The starting design was a nanobody (VHH) set against a helical surface of the RteC protein from Prevotellaceae, using its framework face as well as its loops. The structures and binding effects here all came from prediction, so they are best read as informed guesses and not as measurements.

Target: MSNKRDLKRTINYICSDLFAECIAASLYSGEPDQENVKALLASILNIHTNYICRISHPEPGVEKKLYFKNLIKNFNKDVSEVIDQINAMQ

Starting nanobody: QVQLQESGGGLVQAGGSLRLSCAASGNISGILLMGWYRQAPGKEREFVAGIVGSLELYADSVKGRFTISRDNAKNTVYLQMNSLKPEDTAVYYCAALEDDDMDFYWGQGTQVTVSS

In silico complex, binder last:
């Protein structure tokens, strides 16, 4: 993982997995809160777009290595929060 | 490849309504989501509404005011925007999301301006 294209592909893959896991978790729960499921799916779509855009258009004036290090850290934090919410549905 | 063409944007007073349309053409068989994102000046593009299979998804900020719908015969999605607020002012982009690699196809955008 050493360039923008590989990072975008990784983010796409992770977001696809989160999307599928959210749907799967809602099916296992028996009586899922439909509005909560929809809200979580919408959050995943927002996370996906935000990080793809930040990779494509890095902020000027920030050292690139630090910028992408923080981007990956923040993405992992957002993913962890989504995973916690998916797990809470069960 | 997928091409997306938006229409229906414009200027409207707060409380008013607009209806956006997005026609999709090309190879649409692998599309997971058809929907709408928006971007206000100086802000990041954000999800507004989308259709995945039979699911209609909405951002919290538009829930109850916007309605997404689809005409499968025309490969067209619509966004009915009611009770518009000045904070809804943005360029609205039609989006198609591939299920294989989660790549976006974007329209060129249509401006929506809500005056107070």

Numbering runs sequentially along each chain, with no antibody scheme. The nanobody's CDR3 lay against target Asn12, Cys15, Ser16, His48 and Thr49, while CDR2 reached Phe19, Lys38 and Leu41. In the framework, Phe47 covered target Ala42, Leu45 and Asn46; Tyr37, Arg45 and Trp106 gathered around target Thr49; and Glu44 and Lys63 formed salt bridges with target Arg54 and Glu35, respectively. Every substitution below is in the nanobody, and "the parent" means the best design up to that point.

The first mutant was Val52→His, in CDR2, where valine rested against target Phe19. The predicted effect was strongly negative. No reliable binding pose emerged, perhaps because a polar imidazole is a poor match for this greasy patch.

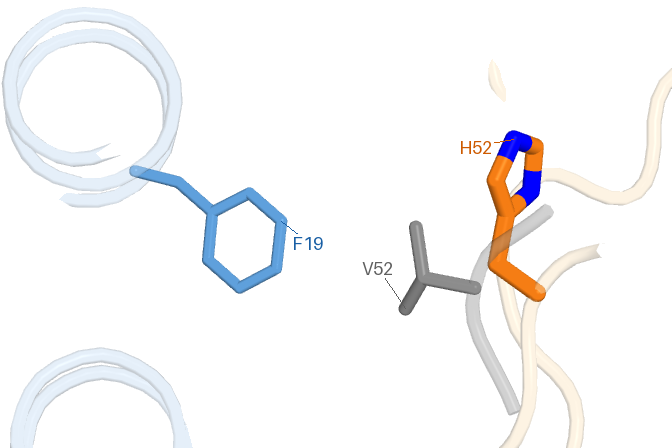
Val52→His near target Phe19, overlaid on the parent's pose, with the old side chain gray, the new one orange and target residues blue, as in the other close-ups. Here and below, any dashes link polar atoms that lie close in one sampled model; the description keeps to bonds found in a majority of the models.

Leu55→Asn changed a CDR2 residue that only grazed target Leu41. This had a negative predicted effect, and the mutant could not be placed with confidence. Such a faint contact explains little, though leucine may have helped shelter the hydrophobic edge of the site.

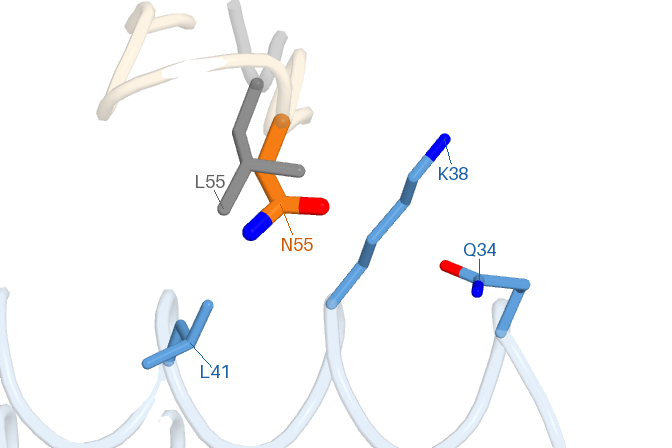
Leu55→Asn with target Gln34, Lys38 and Leu41.

Asp103→Ala removed a CDR3 carboxylate that hydrogen-bonded to target Asn12. The effect on predicted binding was negative, with the pose left uncertain. Alanine offers neither charge nor a polar group, and the position probably benefited from one or both.

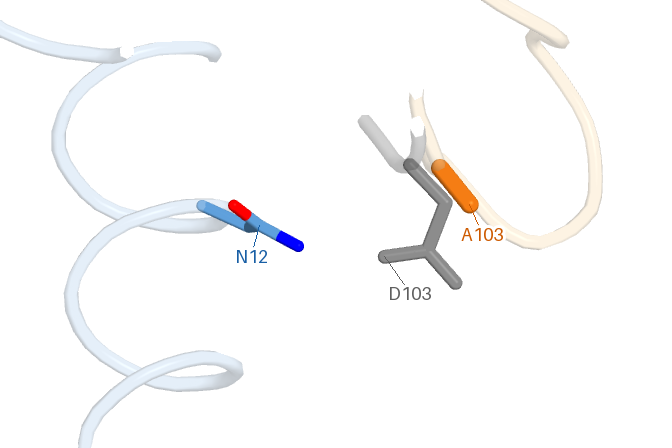
Asp103→Ala beside target Asn12, overlaid on the parent's pose.

Leu97→Phe enlarged a CDR3 residue in light contact with target Leu45 and His48. The predicted effect was large and negative. There was no dependable complex to inspect, but a rigid ring may have needed more room than that loose contact suggested.

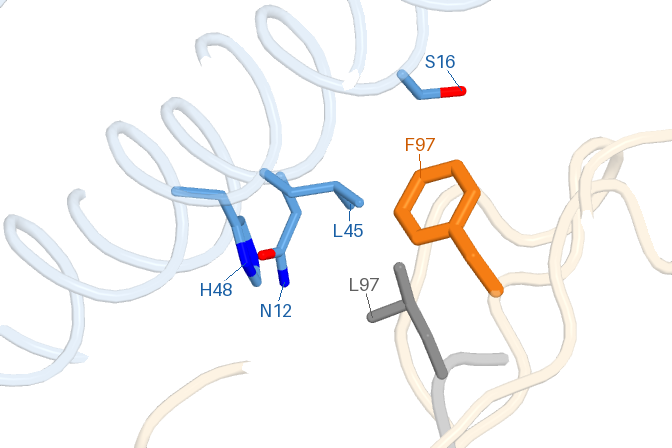
Leu97→Phe with target Asn12, Ser16, Leu45 and His48.

Asp103→Glu lengthened the acid bonded to target Asn12 by one methylene. The predicted effect was neutral. Glutamate only brushed Asn12, which suggested that keeping an acidic, water-friendly group mattered more than that particular hydrogen bond.

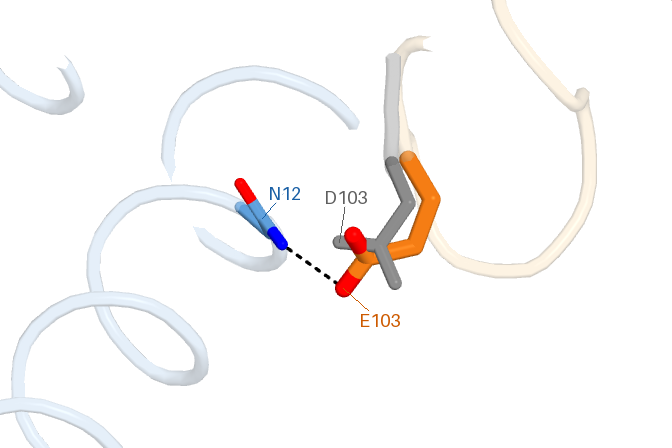
Asp103→Glu beside target Asn12.

In CDR1, Leu33→Phe replaced a side chain that leaned on target Leu45. A strongly negative effect was predicted, and no convincing pose was found. Phenylalanine is also hydrophobic, so its size or flat shape was the likelier problem.

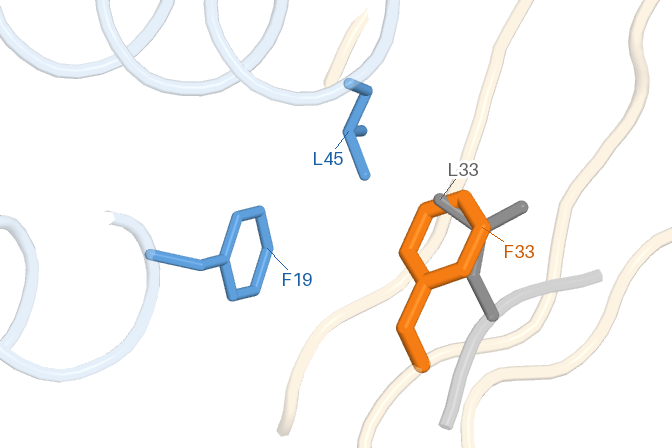
Leu33→Phe with target Phe19 and Leu45.

Leu57→Trp altered the CDR2 residue nestled against target Lys38 and Leu41. Its predicted effect was heavily negative. The binding mode became uncertain, plausibly because an indole could not fit the space leucine had occupied.

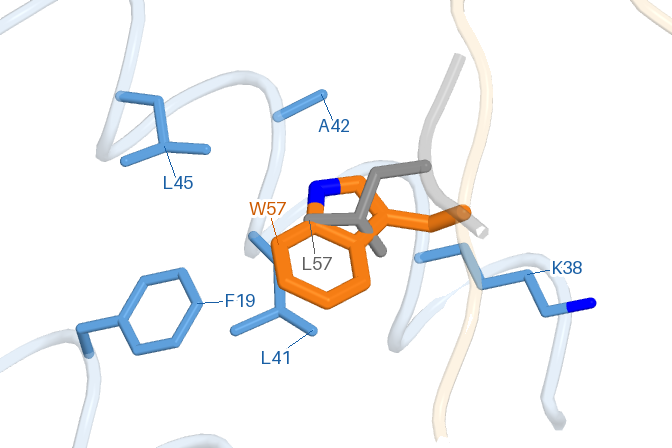
Leu57→Trp with target Phe19, Lys38, Leu41, Ala42 and Leu45.

Val52→Leu added a carbon to the CDR2 side chain facing target Phe19. The predicted effect was positive, and this mutant became the parent. Leu52 now lay against target Leu41 and nanobody Met102 picked up Phe19, while nanobody Arg45 and Phe104 lost their packing with target Thr49. Unlike histidine, leucine added reach while staying nonpolar, which probably suited the Phe19 and Leu41 patch.

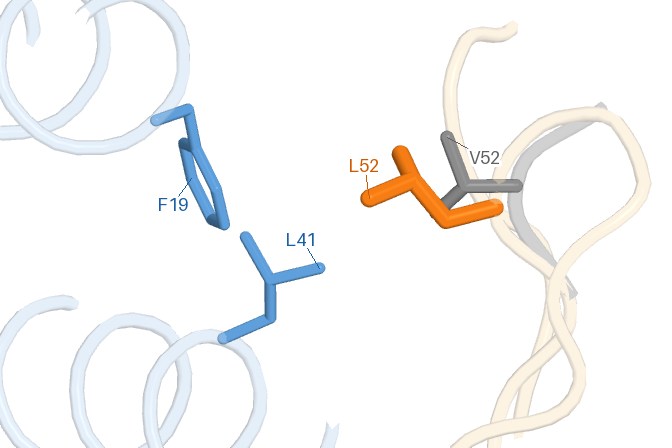
Val52→Leu with target Phe19 and Leu41.

On that background came Leu97→Trp, at a CDR3 leucine that skimmed target Phe19, Leu45 and His48. The prediction showed a large negative effect and no trustworthy pose. With both aromatic replacements faring badly, crowding was a reasonable explanation.

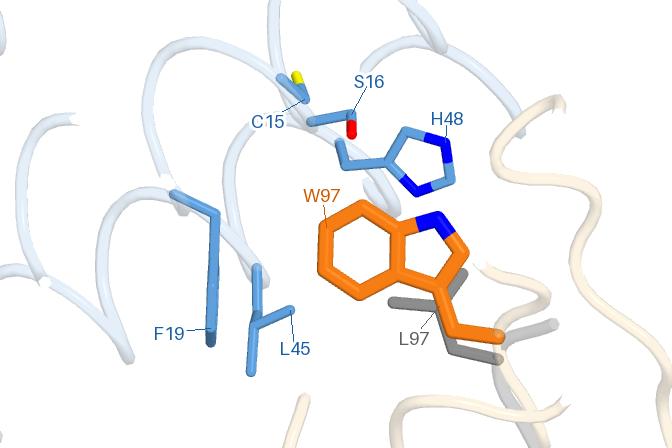
Leu97→Trp with target Cys15, Ser16, Phe19, Leu45 and His48.

Leu57→Val shortened the side chain lying on target Lys38 and Leu41. The predicted effect was sharply negative, leaving the nanobody without a well-defined placement. Valine may have fallen short where tryptophan was too bulky, implying a narrow size preference.

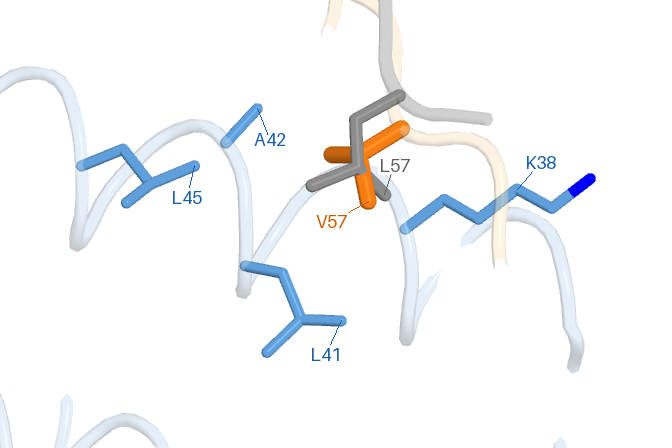
Leu57→Val with target Lys38, Leu41, Ala42 and Leu45.

Met102→Ile changed a CDR3 residue whose side chain sat among target Asn12, Ser16, Phe19 and His48, and whose backbone hydrogen-bonded to Asn12 and His48. This was strongly negative for predicted binding, and no firm pose resulted. Isoleucine is shorter and branches next to the backbone, so it may have filled the hollow poorly or strained the loop.

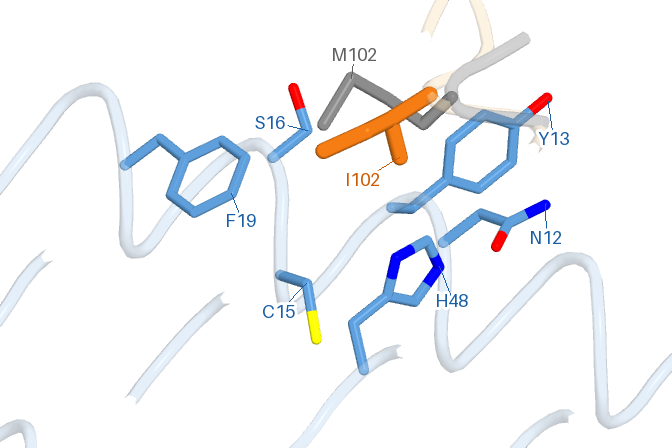
Met102→Ile with target Asn12, Tyr13, Cys15, Ser16, Phe19 and His48.

Asp103→Trp put an indole in place of the CDR3 acid bonded to target Asn12. Here the predicted effect was very negative. The complex could not be modelled confidently; presumably the added bulk compounded the loss of the carboxylate.

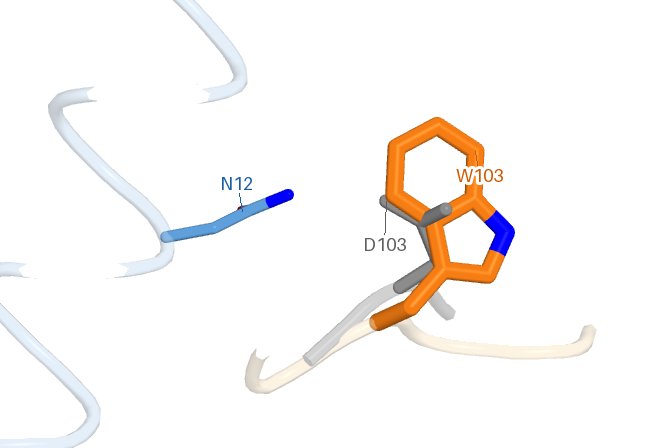
Asp103→Trp beside target Asn12.

Met102→Phe swapped the flexible chain among target Asn12, Ser16, Phe19 and His48 for an aromatic ring. The predicted effect was strongly positive, and the substitution was carried forward alongside Leu52. Phe102 touched all four residues plus target Cys15, keeping the backbone hydrogen bond to His48 but not the one to Asn12. Nanobody Leu32 and Leu52 also closed onto target Phe19, while Leu33 came away from target Leu45. A broad, flat ring probably filled the hollow more completely and helped organize a hydrophobic cluster around Phe19.

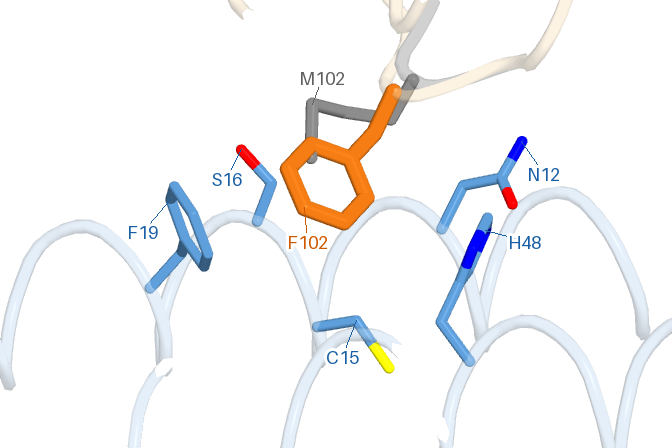
Met102→Phe with target Asn12, Cys15, Ser16, Phe19 and His48.

In this parent, Asp103→Leu exchanged the hydrogen-bond partner of target Asn12 for a nonpolar residue of similar size. The predicted effect was negative. Leucine made only glancing contact with Asn12, and neighboring Phe102 lost its backbone hydrogen bond to target His48. The acid may therefore have helped hold the loop in position, consistent with glutamate being the only tolerated replacement tried.

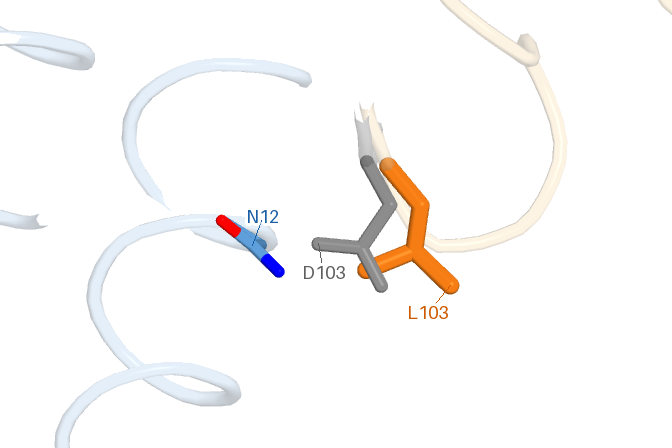
Asp103→Leu beside target Asn12.

Phe104→Val trimmed a CDR3 ring that rested on target His48. A positive effect was predicted, so this mutant took over as the parent. Valine hardly reached His48, and the contacts alone did not explain the gain. Possibly the smaller residue let the loop settle more comfortably.

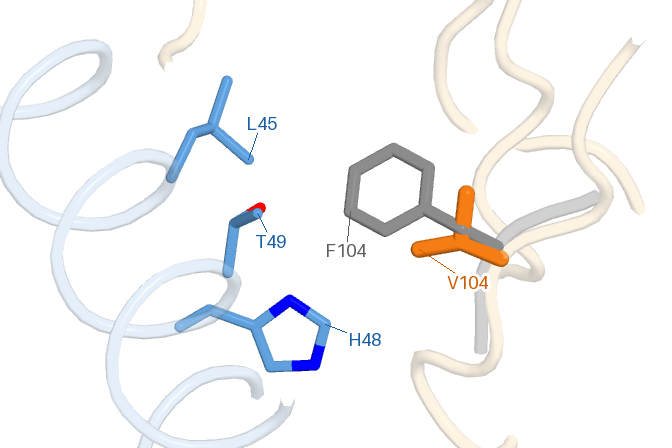
Phe104→Val with target Leu45, His48 and Thr49.

Tyr58→Leu replaced a CDR2 residue with only a marginal contact to target Ala42. The predicted effect was essentially nil, and the parent kept its tyrosine. Leucine was just as peripheral, suggesting that the ring and hydroxyl contributed little to the interface.

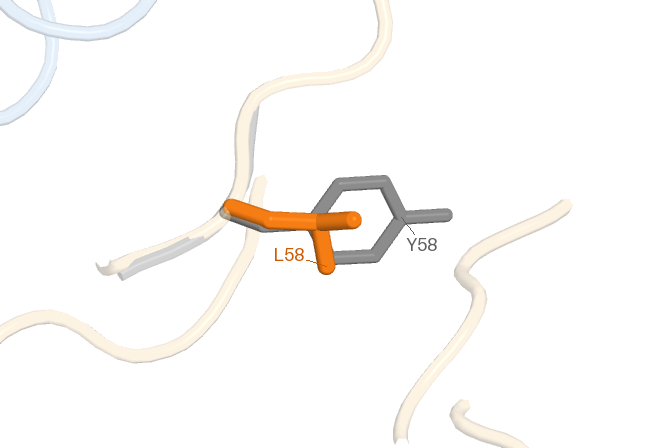
Tyr58→Leu, with no target residue close enough to be drawn.

Phe102→Leu substituted an aliphatic group for the ring contacting target Asn12, Cys15, Ser16, Phe19 and His48. The predicted effect was large and negative, with no credible pose. Together with isoleucine, this suggested that hydrophobicity alone was insufficient: the hollow seemed to need the reach of methionine or, better, the reach and breadth of phenylalanine.

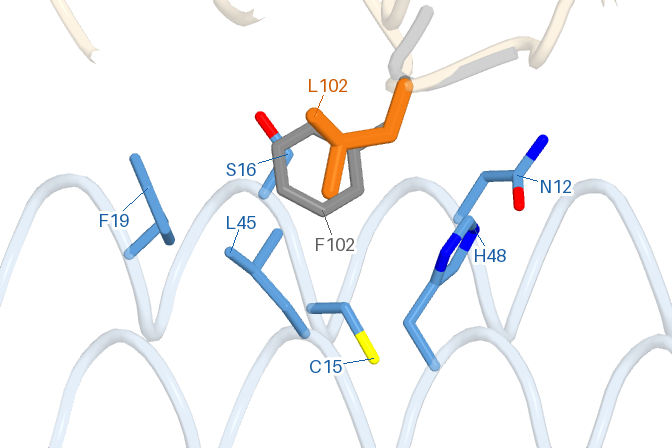
Phe102→Leu with target Asn12, Cys15, Ser16, Phe19, Leu45 and His48.

The best design overall was Val52→Leu + Met102→Phe + Phe104→Val. Its interface was modelled with confidence, and its predicted binding was far better than that of the starting nanobody.

Final nanobody: QVQLQESGGGLVQAGGSLRLSCAASGNISGILLMGWYRQAPGKEREFVAGILGSLELYADSVKGRFTISRDNAKNTVYLQMNSLKPEDTAVYYCAALEDDDFDVYWGQGTQVTVSS

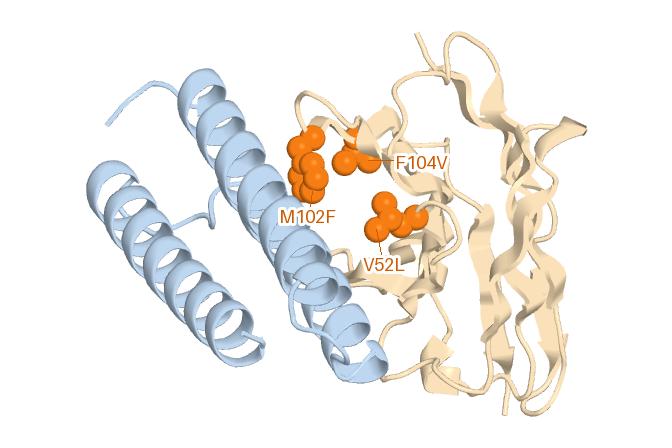
The whole final complex, with the target pale blue, the nanobody pale orange and the side chains that differ from the start shown as orange spheres.

Against this target, the predictions favored above all an aromatic ring at nanobody position 102, lying among target Asn12, Cys15, Ser16, Phe19 and His48. Nanobody Leu32 and Leu52 completed the nonpolar cover over target Phe19, and Leu57 was the best fit tried against target Lys38 and Leu41. An acid was preferred at nanobody position 103, beside target Asn12, and valine beat phenylalanine at 104. The framework supplied the rest, with Phe47 on target Ala42 and Leu45, a group of side chains around target Thr49, and salt bridges to target Arg54 and Glu35, although none of these nanobody residues was varied.

On the nanobody, the predictions argued against larger aromatics at 33, 57 and 97, valine at 57, histidine at 52, asparagine at 55, branched aliphatics at 102 and nonpolar residues at 103. What they favored was hydrophobic side chains closely matched in size and shape to each spot, with an acid kept at the polar edge near target Asn12.